# Side-chain swaps in a minibinder against TDSAC_0873

The target is the UPF0102 protein TDSAC_0873 from Thermodesulfobium.

Target sequence: MSNRDKGNIYESIACNYLIGNGYIVCDRNLSAGVGEIDILAKKDNILVLVEVKGKSSEKFGHPLEFITKNKLLRIKKAYNLLLSQGILPEHEIVRVDLIYFKANSEYVHIIGDDWIL

Starting binder sequence: MSREERRRRRRFRRALRRYYRRLRREGKSEEEIFRILARYYLENLGPPEVEFPGGPSPSAREEYLAAAIIYNILKFLYLDR

Structure prediction before any mutation:
């Protein structure tokens, strides 16, 4: 099974999890300029930008950190562009969450704070 | 979250960014820096907010919590205003 196939499966599991926990999944694989958002979700007045990531290494302080940094910056760029275009759902708070997979049935939802904006 | 707690968390985020920059200037490795910052995070904010929908094994729980701390630190360093 390719990494792209695993990523597609993880994203589908993440969407089902979010829906089952009271989120509305507004869009998936949303591209805006040079940025992208894996899952755009909403719960109450909170817009949630969700990153989906599968485990590939134990090294969070090394190359994985750089990859995550670039992804976070792309999420921010996509959000800012979409916000300026007025096409995002109404929200009072924006949050960045991570759903991190070791396997299809083993994952964690890391719930963000409201401090990115 | 209360107004006081928001101010406290904002002050912490600024302090953490300053700490990161200082550790970088001291020439510490990224691995050592994030170990230090993770301890600093726990001392000031406690464990991160996480959900375990799949119910990870007890042996994996610590790994997920460590990942959550590192991810939150990365957000503080690169997304925070």
């Amino acid at each position: 099974m390719s990494n792209r196939d695993k990523g597609n499966i993880y994203e589908s599991i993440a969407c089902n999890y979010l829906i089952g926990n009271g989120y509305i999944v507004c869009d998936r694989n949303l591209s805006a300029g040079v940025g992208e958002i894996d899952i755009l979700a909403k719960k109450d007045n909170i817009l949630v930008l969700v990153e989906v990531k599968g485990k590939s290494s134990e090294k969070f302080g090394h190359p994985l950190e750089f990859i995550t940094k670039n992804k976070l910056l792309r999420i921010k760029k996509a959000y800012n562009l979409l916000l300026s275009q007025g096409i995002l759902p109404e929200h009072e708070i924006v949050r960045v969450d991570l759903i991190y997979f070791k396997a299809n049935s083993e994952y964690v939802h890391i719930i963000g704070d409201d401090w990115i904006l | 979250m209360s107004r006081e707690e928001r101010r406290r968390r904002r002050r912490f985020r600024r302090a953490l960014r300053r700490y990161y920059r200082r550790l970088r200037r001291e020439g510490k490795s990224e691995e050592e820096i994030f170990r230090i910052l993770a301890r600093y995070y726990l001392e000031n904010l406690g464990p991160p907010e996480v959900e375990f929908p799949g119910g990870p094994s007890p042996s994996a729980r610590e790994e997920y919590l460590a990942a959550a701390i590192i991810y939150n630190i990365l957000k503080f360093l690169y997304l925070d205003r």

All structures and binding outcomes described here come from computation, and none has been measured.

## Trial 1: D80L

The binder's Asp80, in the short tail after helix 3, only grazes the target's Trp115. With leucine in its place, the design is expected to be a stronger binder. Leu80 rests against the tryptophan, probably because a hydrocarbon side chain suits an aromatic surface better than a carboxylate, which is costly to strip of water. The binder's Leu79 loses touch with the target's Leu72, but the swap is kept and this design becomes the running best.

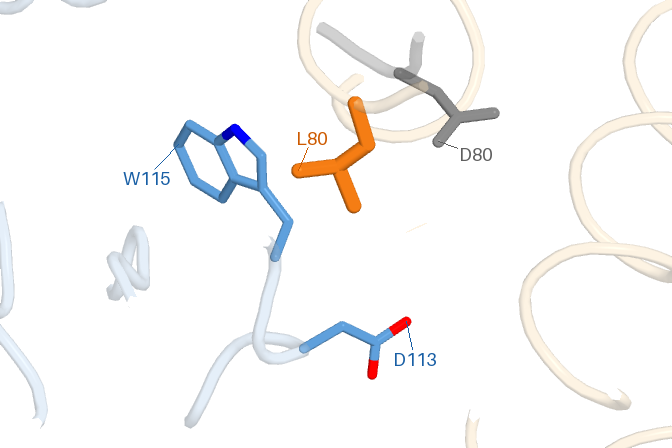
D80L beside the target's Asp113 and Trp115, with the old side chain in gray, the new one in orange and target residues in blue. Only one of the repeated predictions is pictured each time, with dashes for its possible hydrogen bonds; the text counts only contacts that most of the models share.

## Trial 2: A68V

Ala68, in binder helix 3, lies against the target's Ile110. Changing it to valine is predicted to be very harmful, so alanine stays. Valine still touches Ile110, but two contacts of the binder's loop disappear: Glu49's backbone hydrogen bond with the target's Ile111, and Val50's contact with Ile110. The likely reading is that there is little room here, and the branched side chain pries the loop off the target's strand.

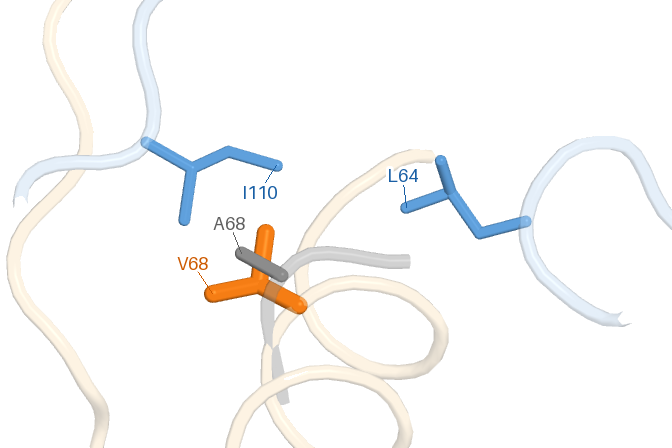
A68V with the target's Leu64 and Ile110.

## Trial 3: R81I

The binder's last residue, Arg81, hydrogen-bonds to the backbone of the target's Leu117. The isoleucine variant is expected to be a weaker binder and is dropped. Ile81 leans on Leu117, while the binder's Leu80 gains a backbone hydrogen bond to the target's Lys76 and its Leu79 leaves the target's Trp115. A chain end is usually well exposed to water, which may favor a charged side chain over a greasy one.

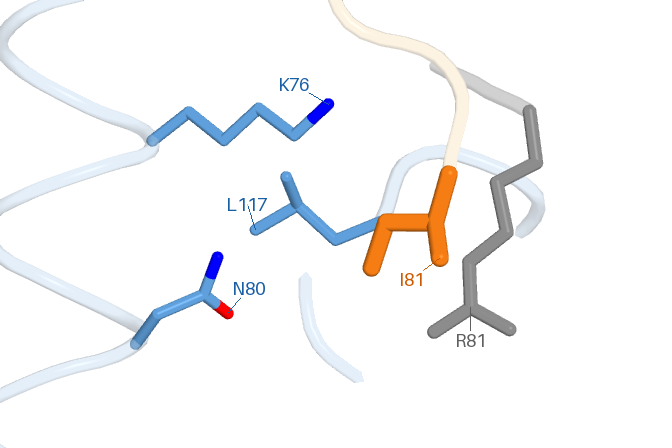
R81I with the target's Lys76, Asn80 and Leu117, the old binder overlaid on the new pose.

## Trial 4: S57A

Ser57, in the binder loop leading to helix 3, has no lasting contact with the target. An alanine here is predicted to be harmless, and the running best is unchanged. Ala57 also stays clear, although the binder's Pro58 and Ala60 now touch the target's Glu106 and Lys102, respectively. The serine hydroxyl seems dispensable, and the added contacts bring no evident gain.

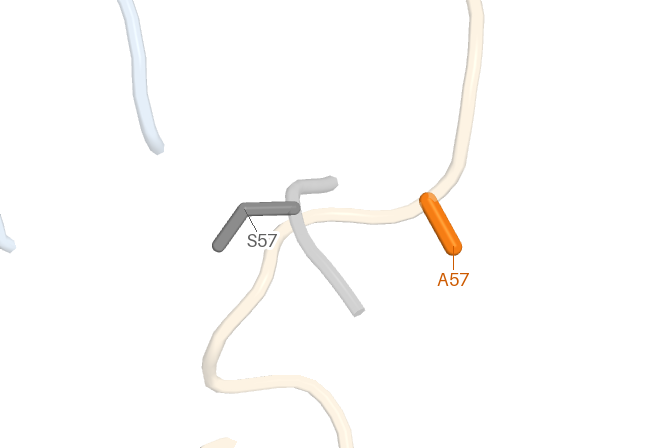
S57A with the old binder overlaid on the new pose and no target residue near enough to show.

## Trial 5: A68L and L79S

Both swaps fall in binder helix 3, where Ala68 meets the target's Ile110 and Leu79 lies against its Lys76, Val96 and Trp115. Together they are expected to make a much weaker binder, and neither is kept. The variant cannot be placed reliably on the target, so its contacts are unknown. Crowding at position 68 would agree with trial 2, but serine also removes a hydrophobic side chain at 79, and the two effects cannot be separated.

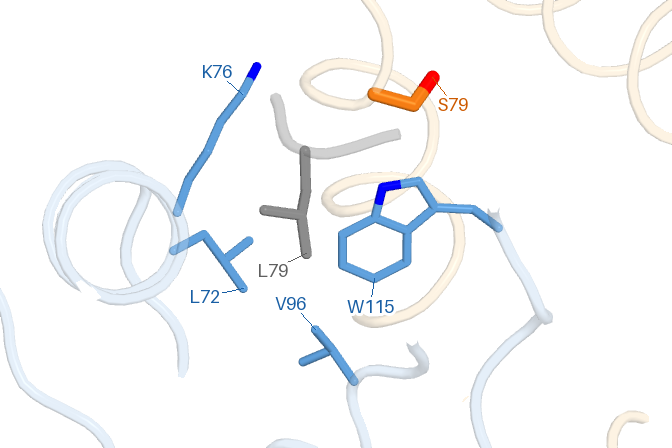
L79S with the target's Leu72, Lys76, Val96 and Trp115, the variant overlaid on the earlier design's pose.

## Trial 6: P53F and L79Q

The binder's loop residue Pro53 sits against the target's Tyr17 and Tyr107, and its Leu79 again starts beside the target's Lys76, Val96 and Trp115. This pair of swaps is predicted to be harmful and is set aside. Phe53 gives up Tyr17, touches Ser105 and Tyr107, and forms a backbone hydrogen bond with the latter. Gln79 merely brushes Lys76, which the binder's Leu80 now contacts. Losing the leucine's nonpolar contacts could explain the result, but so could losing the proline's rigidity.

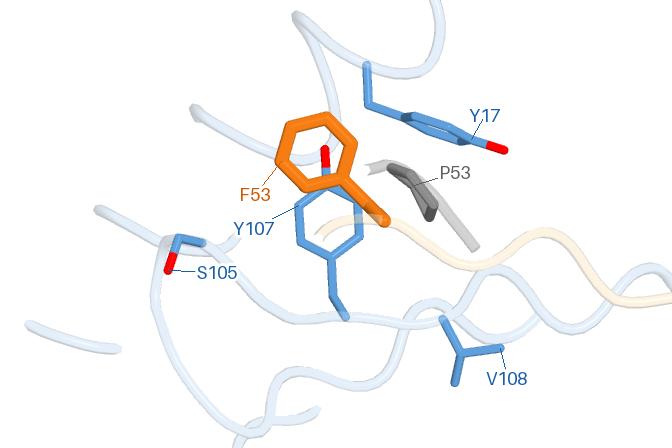
P53F with the target's Tyr17, Ser105, Tyr107 and Val108.

## Trial 7: E51D

The binder's Glu51, in the same loop, makes a backbone-to-backbone hydrogen bond with the target's His109. Shortening it to aspartate is predicted to be harmless, with no gain to displace the running best. Asp51 keeps that bond and adds one to the target's Tyr17. A hydrogen bond near the surface often just replaces one to water, which may be why it adds so little.

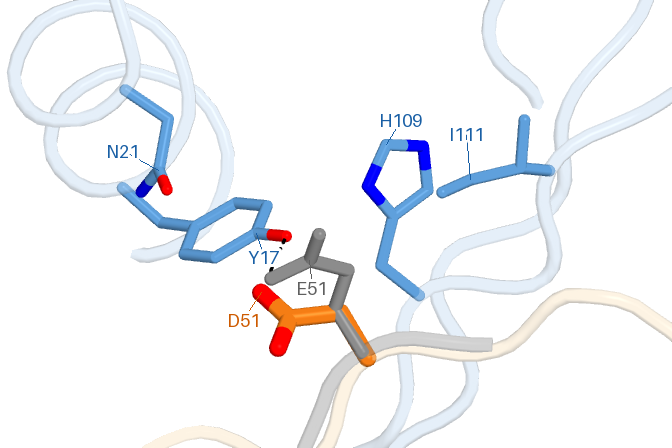
E51D with the target's Tyr17, Asn21, His109 and Ile111.

## Trial 8: Y71S

Tyr71, in binder helix 3, hydrogen-bonds to the target's Glu51 and lies against its Leu72 and Leu98. The serine variant is expected to bind about as well as the running best, which retains tyrosine. Ser71 only skims the target's Phe66, Ile67 and Leu98, and the binder's Glu63 loses its salt bridge to the target's Lys55. The contacts do not explain why these losses cost so little. A residue can look central in a structure and still prove replaceable.

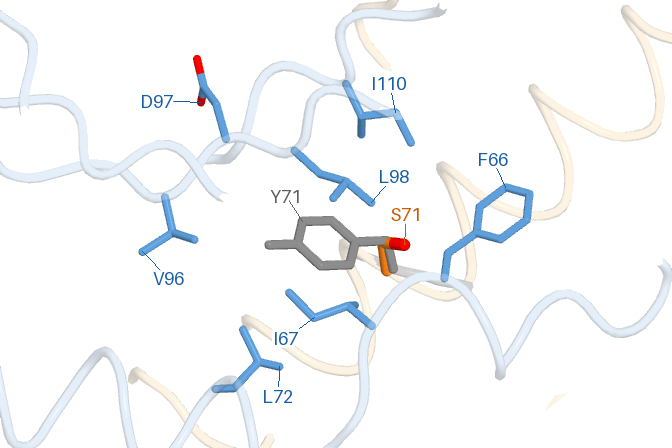
Y71S with the target's Phe66, Ile67, Leu72, Val96, Asp97, Leu98 and Ile110.

## Trial 9: E49A

The binder's loop residue Glu49 touches the target's Ile111 and shares a backbone hydrogen bond with it. Trimming it to alanine is predicted to be harmless, though the swap is not adopted. Ala49 keeps the hydrogen bond and loses the other contact, and the binder's Leu79 slips off the target's Trp115. As at binder position 51, the main chain appears to matter more than the side chain.

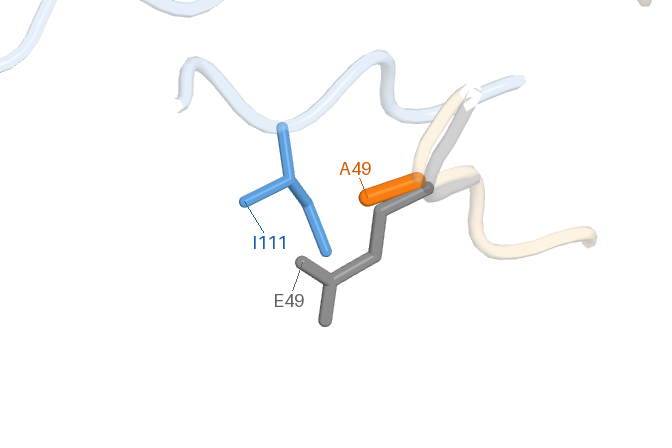
E49A beside the target's Ile111.

## Trial 10: E51D and A67I

The binder's Glu51 is bonded through its backbone to the target's His109, while Ala67, in binder helix 3, makes no consistent contact in the running best. With aspartate and isoleucine at these positions, the design is expected to be a stronger binder, and both swaps are carried forward.

Asp51 repeats its bonds to the target's His109 and Tyr17, and Ile67 reaches the target's Tyr100. The binder's Arg6 loses a salt bridge to the target's Asp114. Since E51D alone made no clear difference in trial 7, the gain points to Ile67, which probably fills space beside the aromatic ring that alanine left open.

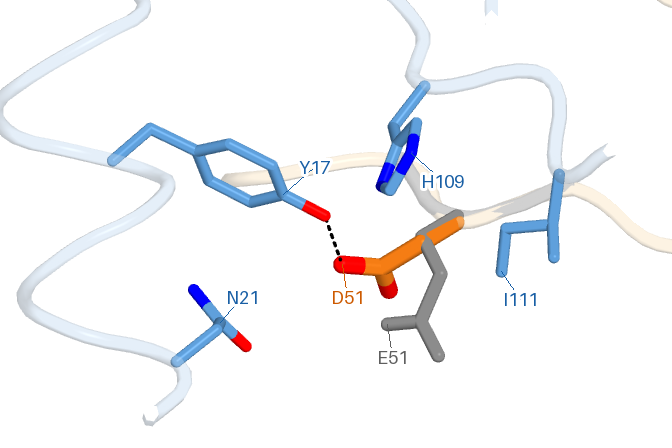
E51D as it sits in this variant, with the target's Tyr17, Asn21, His109 and Ile111.

## Trial 11: N72R

Asn72, in binder helix 3, makes only glancing contact with the target's Ile110. Arginine at this position is predicted to be very harmful and is rejected. Arg72 nevertheless hydrogen-bonds to the backbone of the target's Ile111 and forms a salt bridge with its Asp113, while the binder's Arg81 leaves the target's Leu117. These contacts do not account for the outcome. Confining a long, charged side chain may cost more than its new bonds repay.

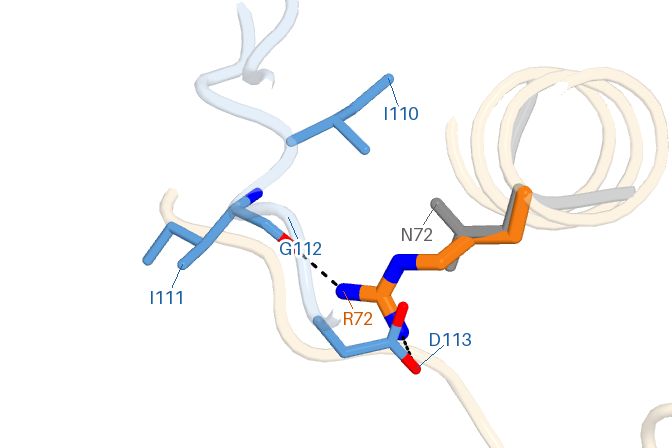
N72R with the target's Ile110, Ile111, Gly112 and Asp113.

## Trial 12: N72R and L74A

Here the swap at the binder's Asn72, next to the target's Ile110, is joined by one at Leu74, which touches the target's Ile67 from the same helix. A much weaker binder is expected, and the running best stands.

Arg72 makes the same bonds as before, and Ala74 still reaches Ile67. The binder's Met1 and Glu31 pick up the target's Trp115 and His62, while its Leu79 and Arg81 let go of the target's Val96 and Leu117. N72R alone already brings a large predicted loss, so this trial says little about L74A except that it offers no rescue.

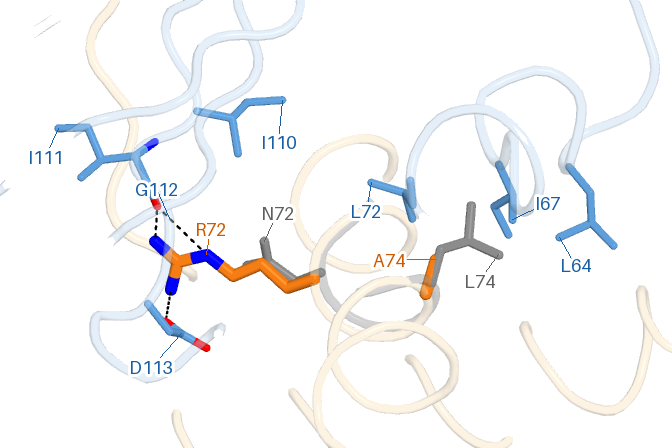
L74A and N72R with the target's Leu64, Ile67, Leu72, Ile110, Ile111, Gly112 and Asp113.

## Trial 13: Y64E and F76Y

In binder helix 3, Tyr64 nestles among the target's Tyr100, Lys102, Glu106 and Val108 and hydrogen-bonds to Glu106, while Phe76 touches the target's Asp113. Swapping both is predicted to be very harmful, so the original residues remain. The binder takes up a different pose, with Glu64 off the target and Tyr76 against the target's Lys69 and Leu72. Replacing a well-seated ring with a negative charge near Glu106 is a plausible cause, but neither swap is tested alone.

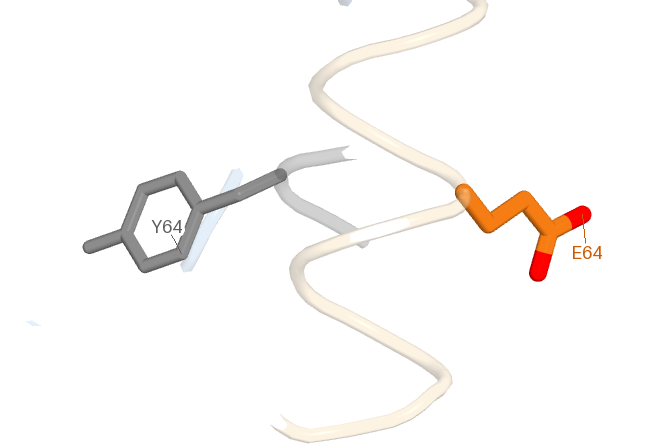
Y64E with the old binder overlaid on the new pose and no target residue within drawing range.

## Trial 14: S59G

Ser59, near the start of binder helix 3, does not regularly touch the target. Glycine is predicted to be harmless here, and the running best keeps its serine. Gly59 makes no steady contact either. The binder's Ser57 gains hydrogen bonds to the target's Glu106, and its Arg81 parts from the target's Leu117. Glycine's flexibility is probably easier to accommodate at the end of a helix than in its middle.

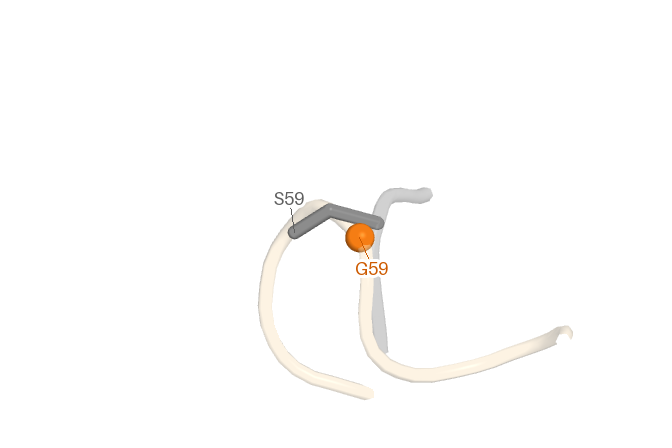
S59G, with no target residue close enough to appear.

## Trial 15: R81L

In the running best, the binder's terminal Arg81 rests against the target's Leu117. The leucine variant is expected to be a much weaker binder and is discarded. Leu81 finds no regular partner. The binder's Leu79 trades its contact with the target's Val96 for a backbone hydrogen bond to Lys76, and the binder's Tyr41 bonds to the target's Asp113.

Both hydrophobic replacements of Arg81 thus fare worse, and both disturb Leu79, suggesting that they unsettle the tail. The Leu117 contact is unlikely to be the whole explanation, since trial 14 loses it without penalty.

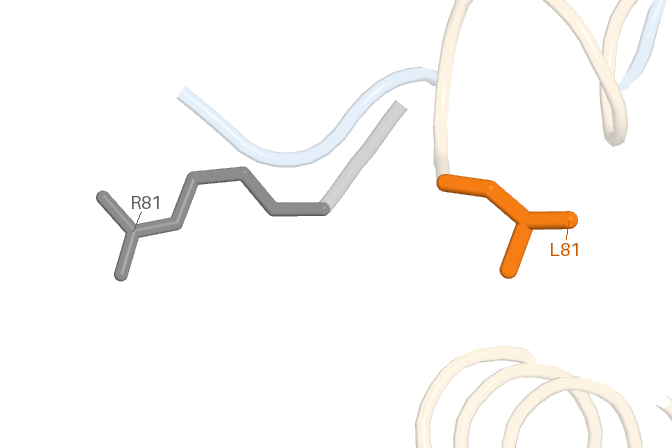
R81L with the old binder overlaid on the new pose and no target residue near enough to draw.

## Trial 16: K75V

Lys75, in binder helix 3, lies along the target's Leu72 and Val96 and hydrogen-bonds to the Val96 backbone. The valine swap is predicted to be harmless but is not carried forward. Val75 retains only Leu72. Elsewhere, the binder's Arg6 regains its salt bridge to the target's Asp114 and touches Ile116, while its Arg81 leaves the target's Leu117. The lysine's charge appears optional, perhaps because a nonpolar contact with Leu72 suffices or because Arg6 compensates.

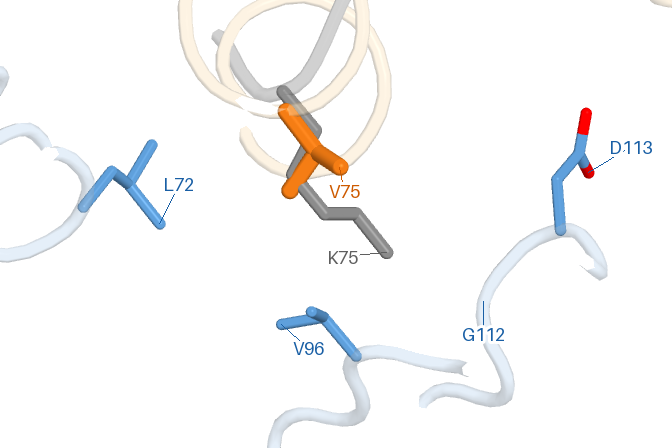
K75V with the target's Leu72, Val96, Gly112 and Asp113.

## Trial 17: A68G

This swap removes the methyl group with which the binder's Ala68 touches the target's Ile110. The result is expected to be neither a stronger nor a weaker binder, and alanine is retained. Gly68 has only faint contact with Ile110, and the binder's Tyr71 settles against the target's Glu51. Taken with trials 2 and 5, this suggests that smallness matters more at position 68 than the contact itself.

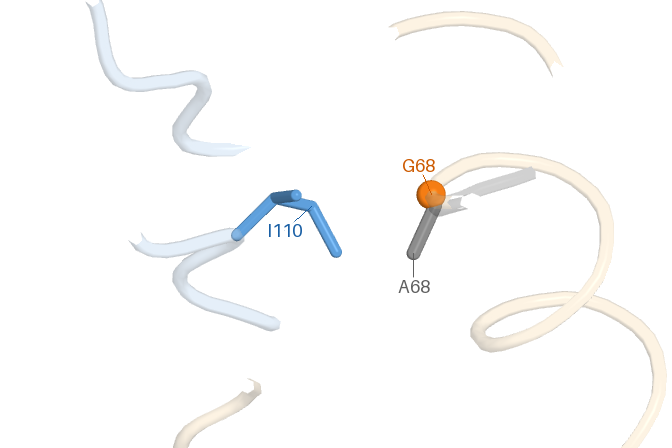
A68G beside the target's Ile110.

## Trial 18: R9Y

Arg9, in binder helix 1, forms a salt bridge with the target's Asp113. Replacing it with tyrosine is predicted to be harmful, so arginine stays. Tyr9 lies against Asp113, and the binder's Tyr64 gains a contact with the target's Tyr107. A neutral ring cannot balance the aspartate's charge, so the lost ion pair is the likely cause.

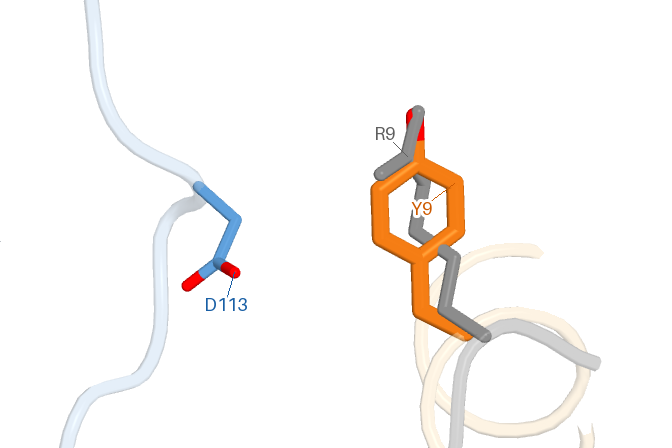
R9Y beside the target's Asp113.

## Trial 19: P56V

The binder's loop residue Pro56 has no persistent target contact in the running best. With valine there, the design is expected to be a stronger binder and becomes the new running best. Val56 also stays off the target, and the only other change is that the binder's Arg81 leaves the target's Leu117. The contacts leave the gain unexplained, although removing proline's ring may let the loop relax.

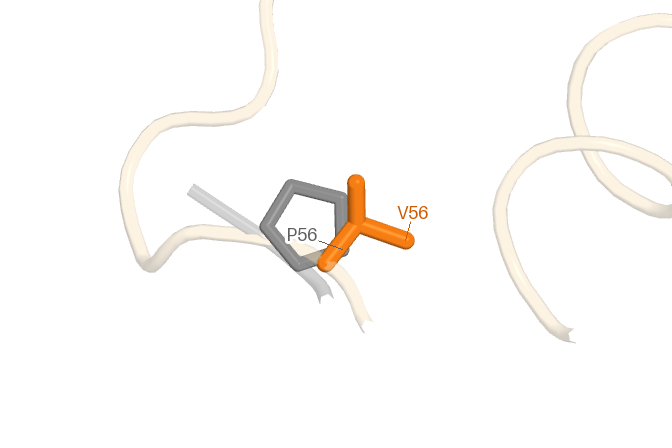
P56V, with no target residue close enough to be shown.

## The resulting design

The overall best carries E51D, P56V, A67I and D80L. It is expected to be a much stronger binder than the starting design, and its interface is modelled with confidence.

Final binder sequence: MSREERRRRRRFRRALRRYYRRLRREGKSEEEIFRILARYYLENLGPPEVDFPGGVSPSAREEYLAIAIIYNILKFLYLLR

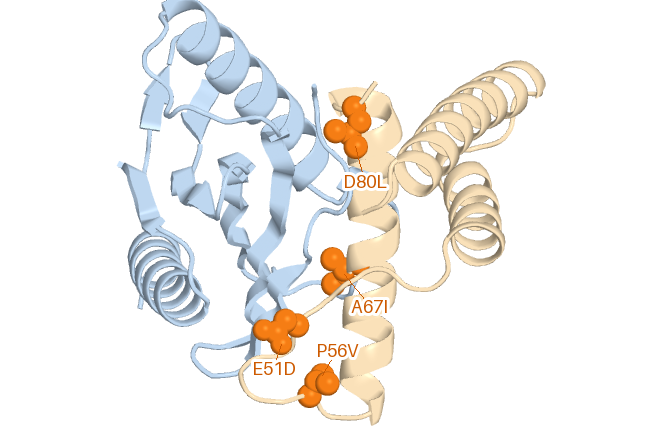
The whole final complex, with the target in pale blue, the binder in pale orange and the side chains that differ from the start as orange spheres.

## What this target wants from a binder

The predictions favor a binder that lays helix 3 across the target's strands and pairs a loop with the strand bearing His109 and Ile111. Binder positions 49 and 51 supply backbone hydrogen bonds to that strand and tolerate the shorter side chains tried. Further along the loop, valine is preferred to proline at 56.

Hydrophobic side chains are favored at binder position 67, against the target's Tyr100, and at 80, against its Trp115. Position 68, facing the target's Ile110, should stay as small as alanine or glycine. The binder's Pro53, Tyr64 and Leu79 are sensible to keep, although the evidence for each comes only from double swaps. Its Tyr71 and Lys75 are more forgiving than their contacts suggest.

Charge is favored in particular places. Arginine at binder position 9 suits the target's Asp113, whereas arginine at 72 reaches the same aspartate and is predicted to be very harmful. The predictions also argue against added bulk at binder position 68 and against isoleucine or leucine in place of the binder's terminal arginine.